The target is UPF0435 protein lwe1727 from Listeria welshimeri serovar 6b.

Target sequence: MNLETPSQENVNFMLTEITTKLKMVNVGVFENLELDSVDYNALIDIYQLIKRKSNFSPREMQLFAEELRRIRK

Starting minibinder sequence: SYIDEMREVIQEFWEKLEKYKGDISRALYESIYSTIVALEATFNRYAEVVGRGRESERGLAAALKDRVAQLQMALFFAFLDVEENVRKRRAAQ

Predicted complex (target, then binder):
């Protein structure tokens, strides 16, 4: 997967992976995030960190969710 | 460390509910209250299962931990929404 090229497909893919791993059962907050409305590089950074981790503490879950919320321009 | 952190998180949810009790509707208060109760109950089951240390229960422990995380995240976002609404009301005054 080439994530270096910004696209709506890549945004949707990364958000799905992140929200699934963070157990965010109500993902409607991120459902319609458009490419032009997100900090794409920040999203990649969050995705790469989430992808590498096998376990999350309760505090880490909240920190990553908070960072994810902030990707909106 | 997970168990200790989650106990702290649950206590913080109770404290936030008390803090914002006067700022939210009765319906929202009851919804958040019941969700924290569910989180506590599910977490206590998780702690018991882990405490027994039975290999045959690893799947149960994992499922309970997933449910605990789901409830935690639902509450986290519920309180973020409450805090934003309180902030907006203060700005409008």
């Amino acid at each position: 997967m080439n994530l270096e090229t910004p696209s709506q497909e890549n945004v949707n893919f990364m958000l799905t992976e992140i929200t699934t791993k963070l157990k965010m059962v109500n993902v409607g907050v991120f459902e319609n995030l458009e490419l032009d409305s997100v900090d794409y590089n920040a999203l990649i950074d969050i995705y790469q960190l989430i992808k590498r981790k096998s376990n999350f503490s309760p505090r880490e879950m909240q920190l990553f969710a908070e960072e994810l919320r902030r990707i909106r321009k | 460390s997970y168990i200790d952190e989650m106990r702290e998180v649950i206590q913080e949810f109770w404290e936030k509910l008390e803090k914002y009790k006067g700022d939210i509707s009765r319906a929202l208060y009851e919804s958040i209250y019941s969700t924290i109760v569910a989180l506590e109950a599910t977490f206590n089951r998780y702690a018991e299962v882990v405490g027994r240390g039975r290999e045959s229960e690893r799947g149960l422990a994992a499922a309970l931990k997933d449910r605990v995380a789901q409830l935690q995240m639902a509450l986290f976002f519920a309180f973020l929404d409450v805090e934003e609404n309180v902030r907006k009301r203060r700005a409008a005054q």

Every structure and binding outcome here is predicted by computation, and none has been measured.

What does Glu5Phe + Glu8Lys do to the binder's first helix, where Glu5 lies against the target's Pro58 and Arg59, hydrogen bonding to Ser57 and the Arg59 backbone, and Glu8 forms a salt bridge with Arg59?

The modelled interaction gets far weaker, and the starting design remains the parent sequence. The mutant cannot be placed reliably, so its contacts are unknown. Plausibly, phenylalanine forfeits the hydrogen bonds while lysine repels the target's arginine.

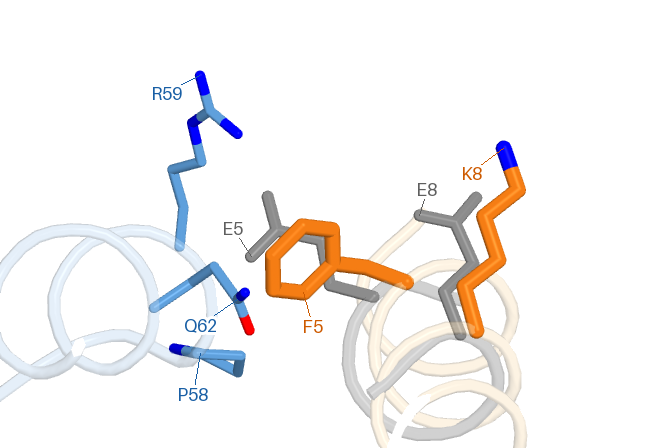
Glu5Phe + Glu8Lys with the old binder laid onto the new pose, showing old side chains in gray, new ones in orange and target Pro58, Arg59 and Gln62 in blue. Here and below, any dashes link polar atoms that lie close in one sampled model; the text follows the consensus of the predictions, so the two can differ.

How does Gln70Lys + Gln72Ala + Asp81Ala fare in the third helix, where Gln70 grazes target Lys23 and Val25, Gln72 hydrogen bonds to target Gln62 and the Pro58 backbone, and Asp81 has no lasting contact?

The modelled interaction strengthens, and this mutant becomes the parent sequence. Lys70 rests against target Lys23 and Val25, Ala72 just brushes target Met61, and Ala81 stays off the interface. Binder Met73 also reaches target Leu22, while binder Phe76 trades target Ala65 and Glu66 for Met61. Better nonpolar packing may outweigh the lost hydrogen bonds, though no single mutation can be credited.

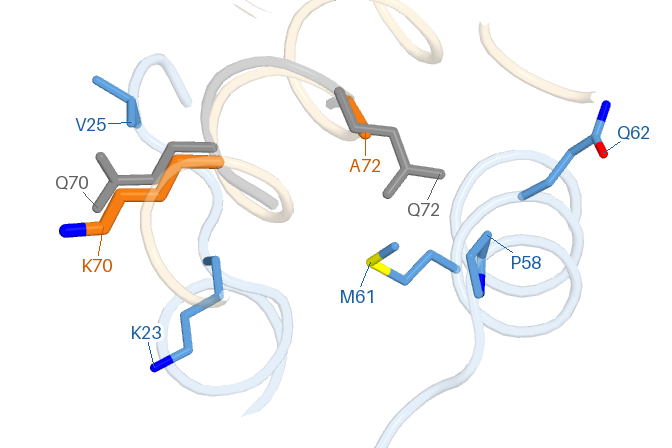
Gln70Lys + Gln72Ala beside target Lys23, Val25, Pro58, Met61 and Gln62.

What about Ala72Leu + Phe77Met, which replaces that alanine near target Met61 and a ring lying against target Met24, Phe30, Ala65 and Leu68?

Predicted binding gets stronger, and both mutations are carried forward. Leu72 meets target Pro58, and Met77 keeps the ring's partners except Leu68. Binder Ala69 gains target Met61, although binder Glu5 loses its bond to target Ser57. Flexible methionine may fit this hydrophobic patch more comfortably, or leucine may add useful packing.

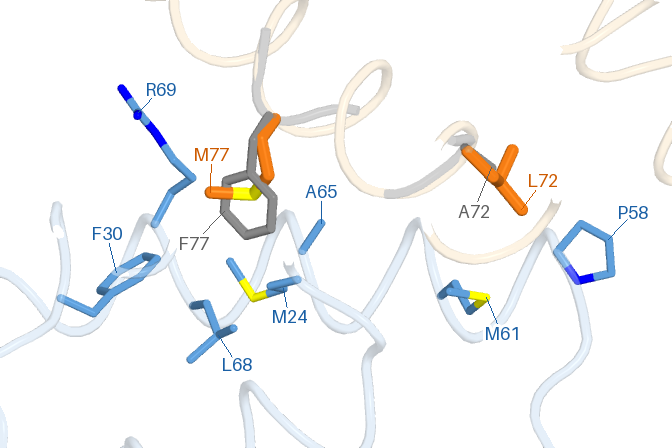
Ala72Leu + Phe77Met with target Met24, Phe30, Pro58, Ala65 and Leu68.

What follows from Tyr2Val + Glu5Ser + Met73Trp + Phe76His, when Tyr2 and Glu5 cover the target's Pro58 region, Met73 sits among its Leu22, Met24, Met61 and Ala65, and Phe76 touches its Met61 and Gln62?

A much weaker modelled interaction results, and the parent sequence stands. No dependable binding arrangement emerges. Tryptophan may be too bulky for the space around Met73, but the other mutations could also be responsible.

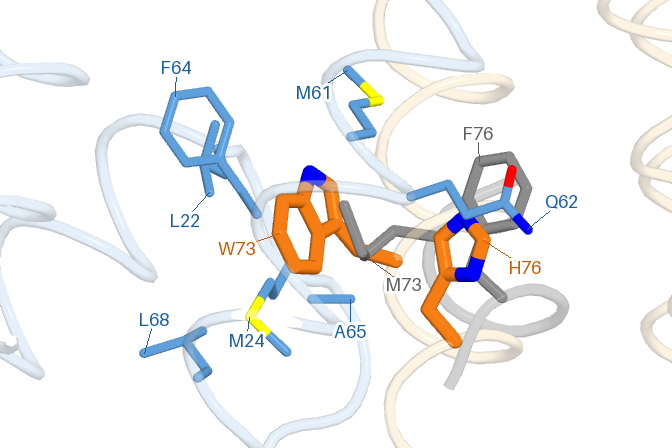
Met73Trp + Phe76His among target Leu22, Met24, Met61, Gln62 and Ala65.

What is the effect of Val68Ile + Ala69Met, given that Val68 has no regular target partner and Ala69 touches target Lys23 and Met61?

The modelled interaction is essentially unchanged, so neither mutation is kept. Ile68 stays clear of the target, and Met69 has the same partners as alanine. Binder Asp66 and Leu72 gain packing against target Lys23 and Met61 respectively, while binder Met77 leaves target Phe30. These shifts may cancel out.

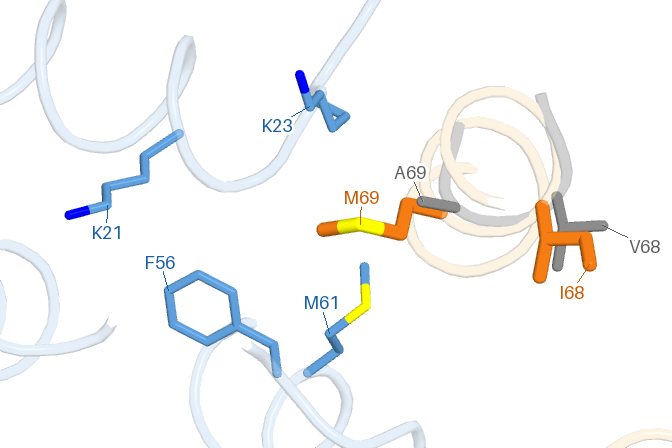
Val68Ile + Ala69Met near target Lys21, Lys23, Phe56 and Met61.

And Arg58Glu + Val68Ile + Ala69Met, which also reverses the charge of binder Arg58, a residue outside the interface?

Predicted strength again stays about level, and the parent sequence is retained. Glu58 finds no partner, and the previous mutant's shifts recur. Binder Lys70 also leaves target Val25, and binder Glu84 loses its salt bridge to target Arg69, suggesting that neither contact is essential.

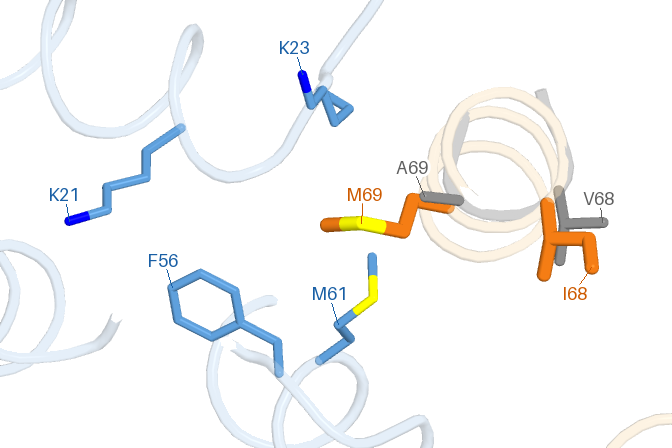
Val68Ile + Ala69Met in this mutant, with target Lys21, Lys23, Phe56 and Met61.

How does the binder respond to Asp66Trp + Met73Ile + Phe76Met + Glu84Gln, where Asp66 and Glu84 form salt bridges with target Lys23 and Arg69 respectively, and Met73 and Phe76 pack around target Met61?

Its modelled interaction weakens sharply, and the mutant is dropped. Its position on the target is too uncertain to read contacts from. Losing the acids could hurt, as could putting short, branched isoleucine where methionine reaches into the hydrophobic patch.

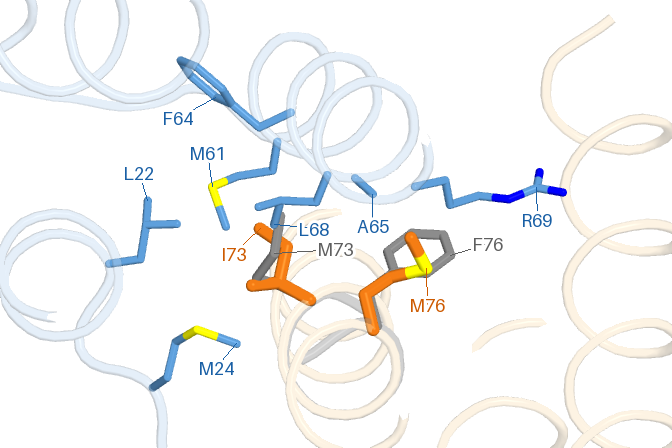
Met73Ile + Phe76Met near target Leu22, Met24, Met61 and Ala65, with the old binder laid onto the new pose.

What happens with Ser31Arg + Ala69Met, which changes a second-helix serine lacking steady target contact and the alanine beside target Lys23 and Met61?

The modelled interaction hardly moves, leaving the parent sequence in place. Arg31 does not engage the target, while Met69 adds target Phe56 and binder Asp66 packs against target Lys23. Binder Arg87 comes close to target Arg69, and that repulsion might offset the added packing.

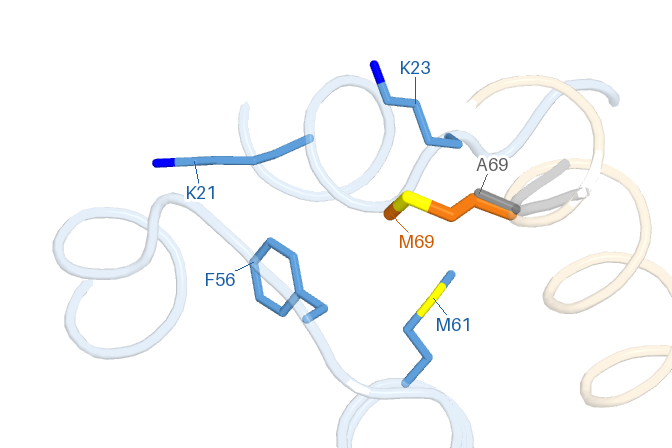
Ala69Met with target Lys21, Lys23, Phe56 and Met61.

What comes of Glu5Gln + Glu8Trp + Glu12Asp, when Glu5 hydrogen bonds to the backbone of target Arg59, and Glu8 and Glu12 pair with its charge?

Predicted binding gets weaker, and the mutations are discarded. Gln5 keeps only target Pro58, Trp8 and Asp12 make no lasting contact, and binder Val9 also loses target Arg59. The likely cause is the release of that arginine. Aspartate preserves the charge but may be too short to reach it.

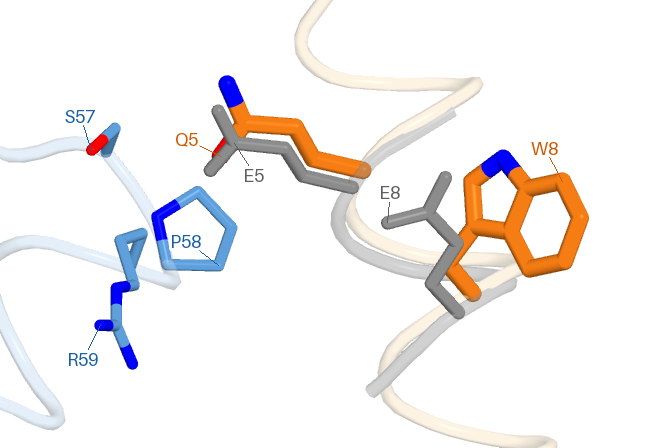
Glu5Gln + Glu8Trp beside target Ser57, Pro58 and Arg59.

What of Glu5Gln + Phe76Asn, which alters the glutamate on target Pro58 and Arg59 and the ring on target Met61 and Gln62?

The modelled interaction is about as strong as before, and the parent sequence stays. Gln5 keeps glutamate's contacts and hydrogen bonds to target Ser57, while Asn76 touches only target Gln62. Neither the charge at binder position 5 nor the ring at 76 seems essential, which points to positions 8 and 12 in the previous loss.

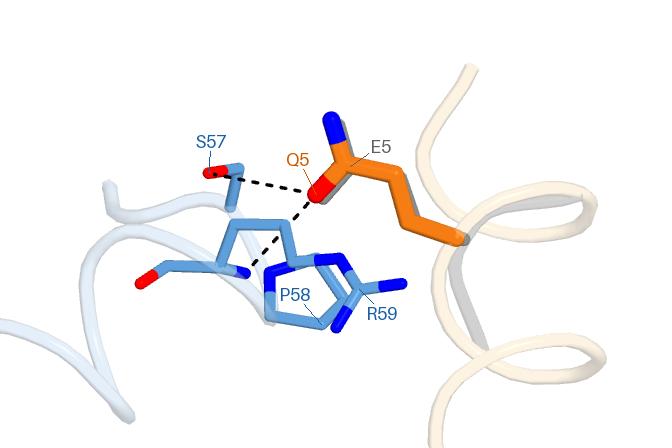
Glu5Gln with target Ser57, Pro58 and Arg59.

Where does Val9Gln + Met73Ile + Met77Val lead, with Val9 resting on target Arg59 and both methionines on the patch around target Met24 and Ala65?

It leads to a far weaker modelled interaction and is not kept. No trustworthy pose is found. Isoleucine and valine branch near the backbone, so they may lack methionine's reach and suit the helix less well, though Val9Gln could contribute too.

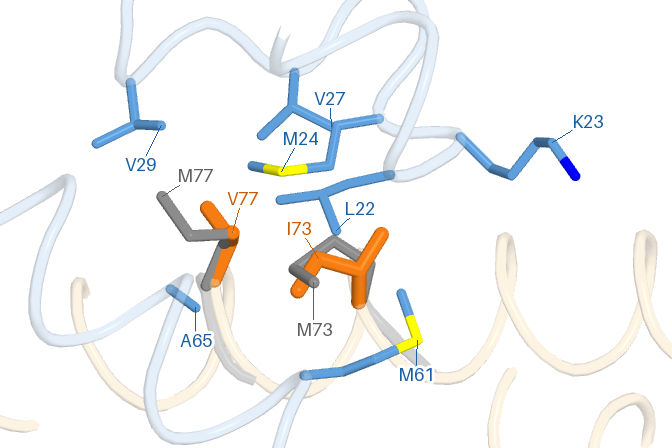
Met73Ile + Met77Val among target Leu22, Met24, Val29, Met61 and Ala65.

How does Arg67Glu + Val68Ile + Ala69Met + Leu72Ala turn out, where Arg67 and Val68 lack steady partners, Ala69 touches target Lys23 and Met61, and Leu72 leans on target Pro58?

The modelled interaction gets stronger, making this the parent sequence. Met69 now spans target Leu22, Lys23, Phe56 and Met61, while Ala72 only skims Met61. Binder Phe76 regains target Ala65, and Glu67 and Ile68 remain off the interface. Since Val68Ile + Ala69Met alone changes little, a smaller residue at 72 may let Met69 settle in, although the charge reversal at 67 could also matter.

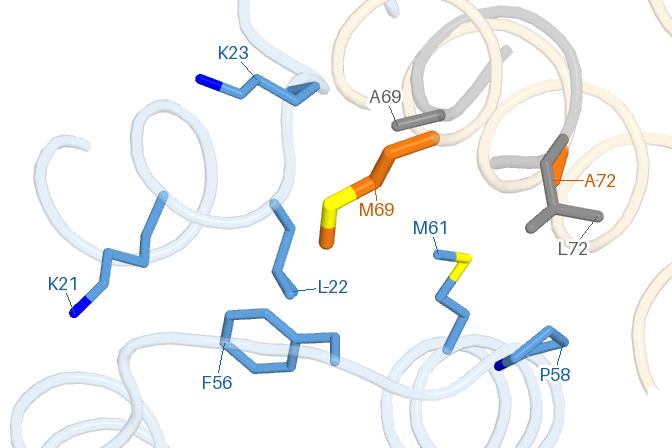
Ala69Met + Leu72Ala with target Leu22, Lys23, Phe56, Pro58 and Met61.

What if Met69Ala + Lys70Gln restores the starting residues, replacing that methionine and a lysine that now only grazes target Lys23?

Predicted binding weakens slightly, so the parent sequence holds. Ala69 retains only target Lys23, while Gln70 lies against target Lys23 and Val25. This fits a modest benefit from methionine's reach when position 72 is small, though the two mutations are not separated.

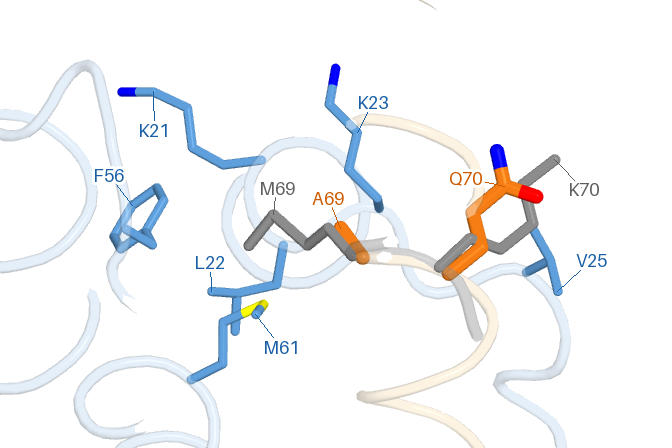
Met69Ala + Lys70Gln near target Leu22, Lys23, Val25, Phe56 and Met61.

What does Val9Gln + Lys65Tyr + Asp66Glu + Glu84Tyr bring, where Val9 touches target Arg59, Lys65 brushes target Asn55, and Asp66 and Glu84 pair with target Lys23 and Arg69?

The modelled interaction gets weaker, and the mutant is set aside. Tyr65 meets target Asn55 and hydrogen bonds to the target's Phe56 backbone, but Glu66 and Tyr84 touch their partners without salt bridges. Gln9 shifts to target Pro58, and binder Glu5 and Glu8 lose target Arg59. The lost charge pairs probably outweigh what Tyr65 adds.

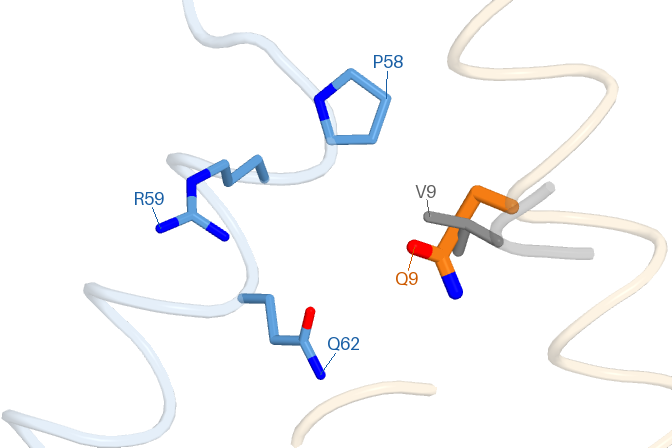
Val9Gln beside target Pro58, Arg59 and Gln62.

Which design is best overall?

It carries Arg67Glu + Val68Ile + Ala69Met + Gln70Lys + Gln72Ala + Phe77Met + Asp81Ala. Its interface is confidently predicted, and its modelled interaction is far stronger than the starting design's.

Its sequence: SYIDEMREVIQEFWEKLEKYKGDISRALYESIYSTIVALEATFNRYAEVVGRGRESERGLAAALKDEIMKLAMALFMAFLAVEENVRKRRAAQ

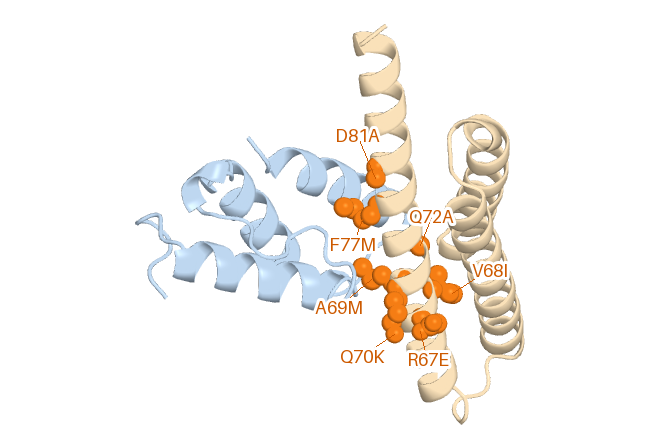
The whole final complex, with the target pale blue, the binder pale orange and side chains that differ from the start as orange spheres.

What does this target want from a binder?

On the binder's first helix, the predictions favor glutamates at 8 and 12 to pair with target Arg59, valine at 9 against that arginine, and a hydrogen-bonding glutamate or glutamine at 5. Binder Tyr2 and Met6 cover target Pro58.

On the third helix, they favor long, flexible nonpolar side chains at 69, 73 and 77, where methionines cover target Leu22, Met24, Phe30, Phe56, Met61 and Ala65. Met69 appears to do best with alanine at 72. Binder Phe76 and Leu80 extend the packing, though 76 tolerates asparagine. Binder Asp66 and Glu84 flank this surface and pair with target Lys23 and Arg69, the latter bridge seeming dispensable.

The predictions disfavor mutants that strip the acids around target Arg59, put glutamine at binder position 9, or place tryptophan or isoleucine at 73 or valine at 77. Each of these warnings rests on mutations made in combination, so the individual blame remains an inference.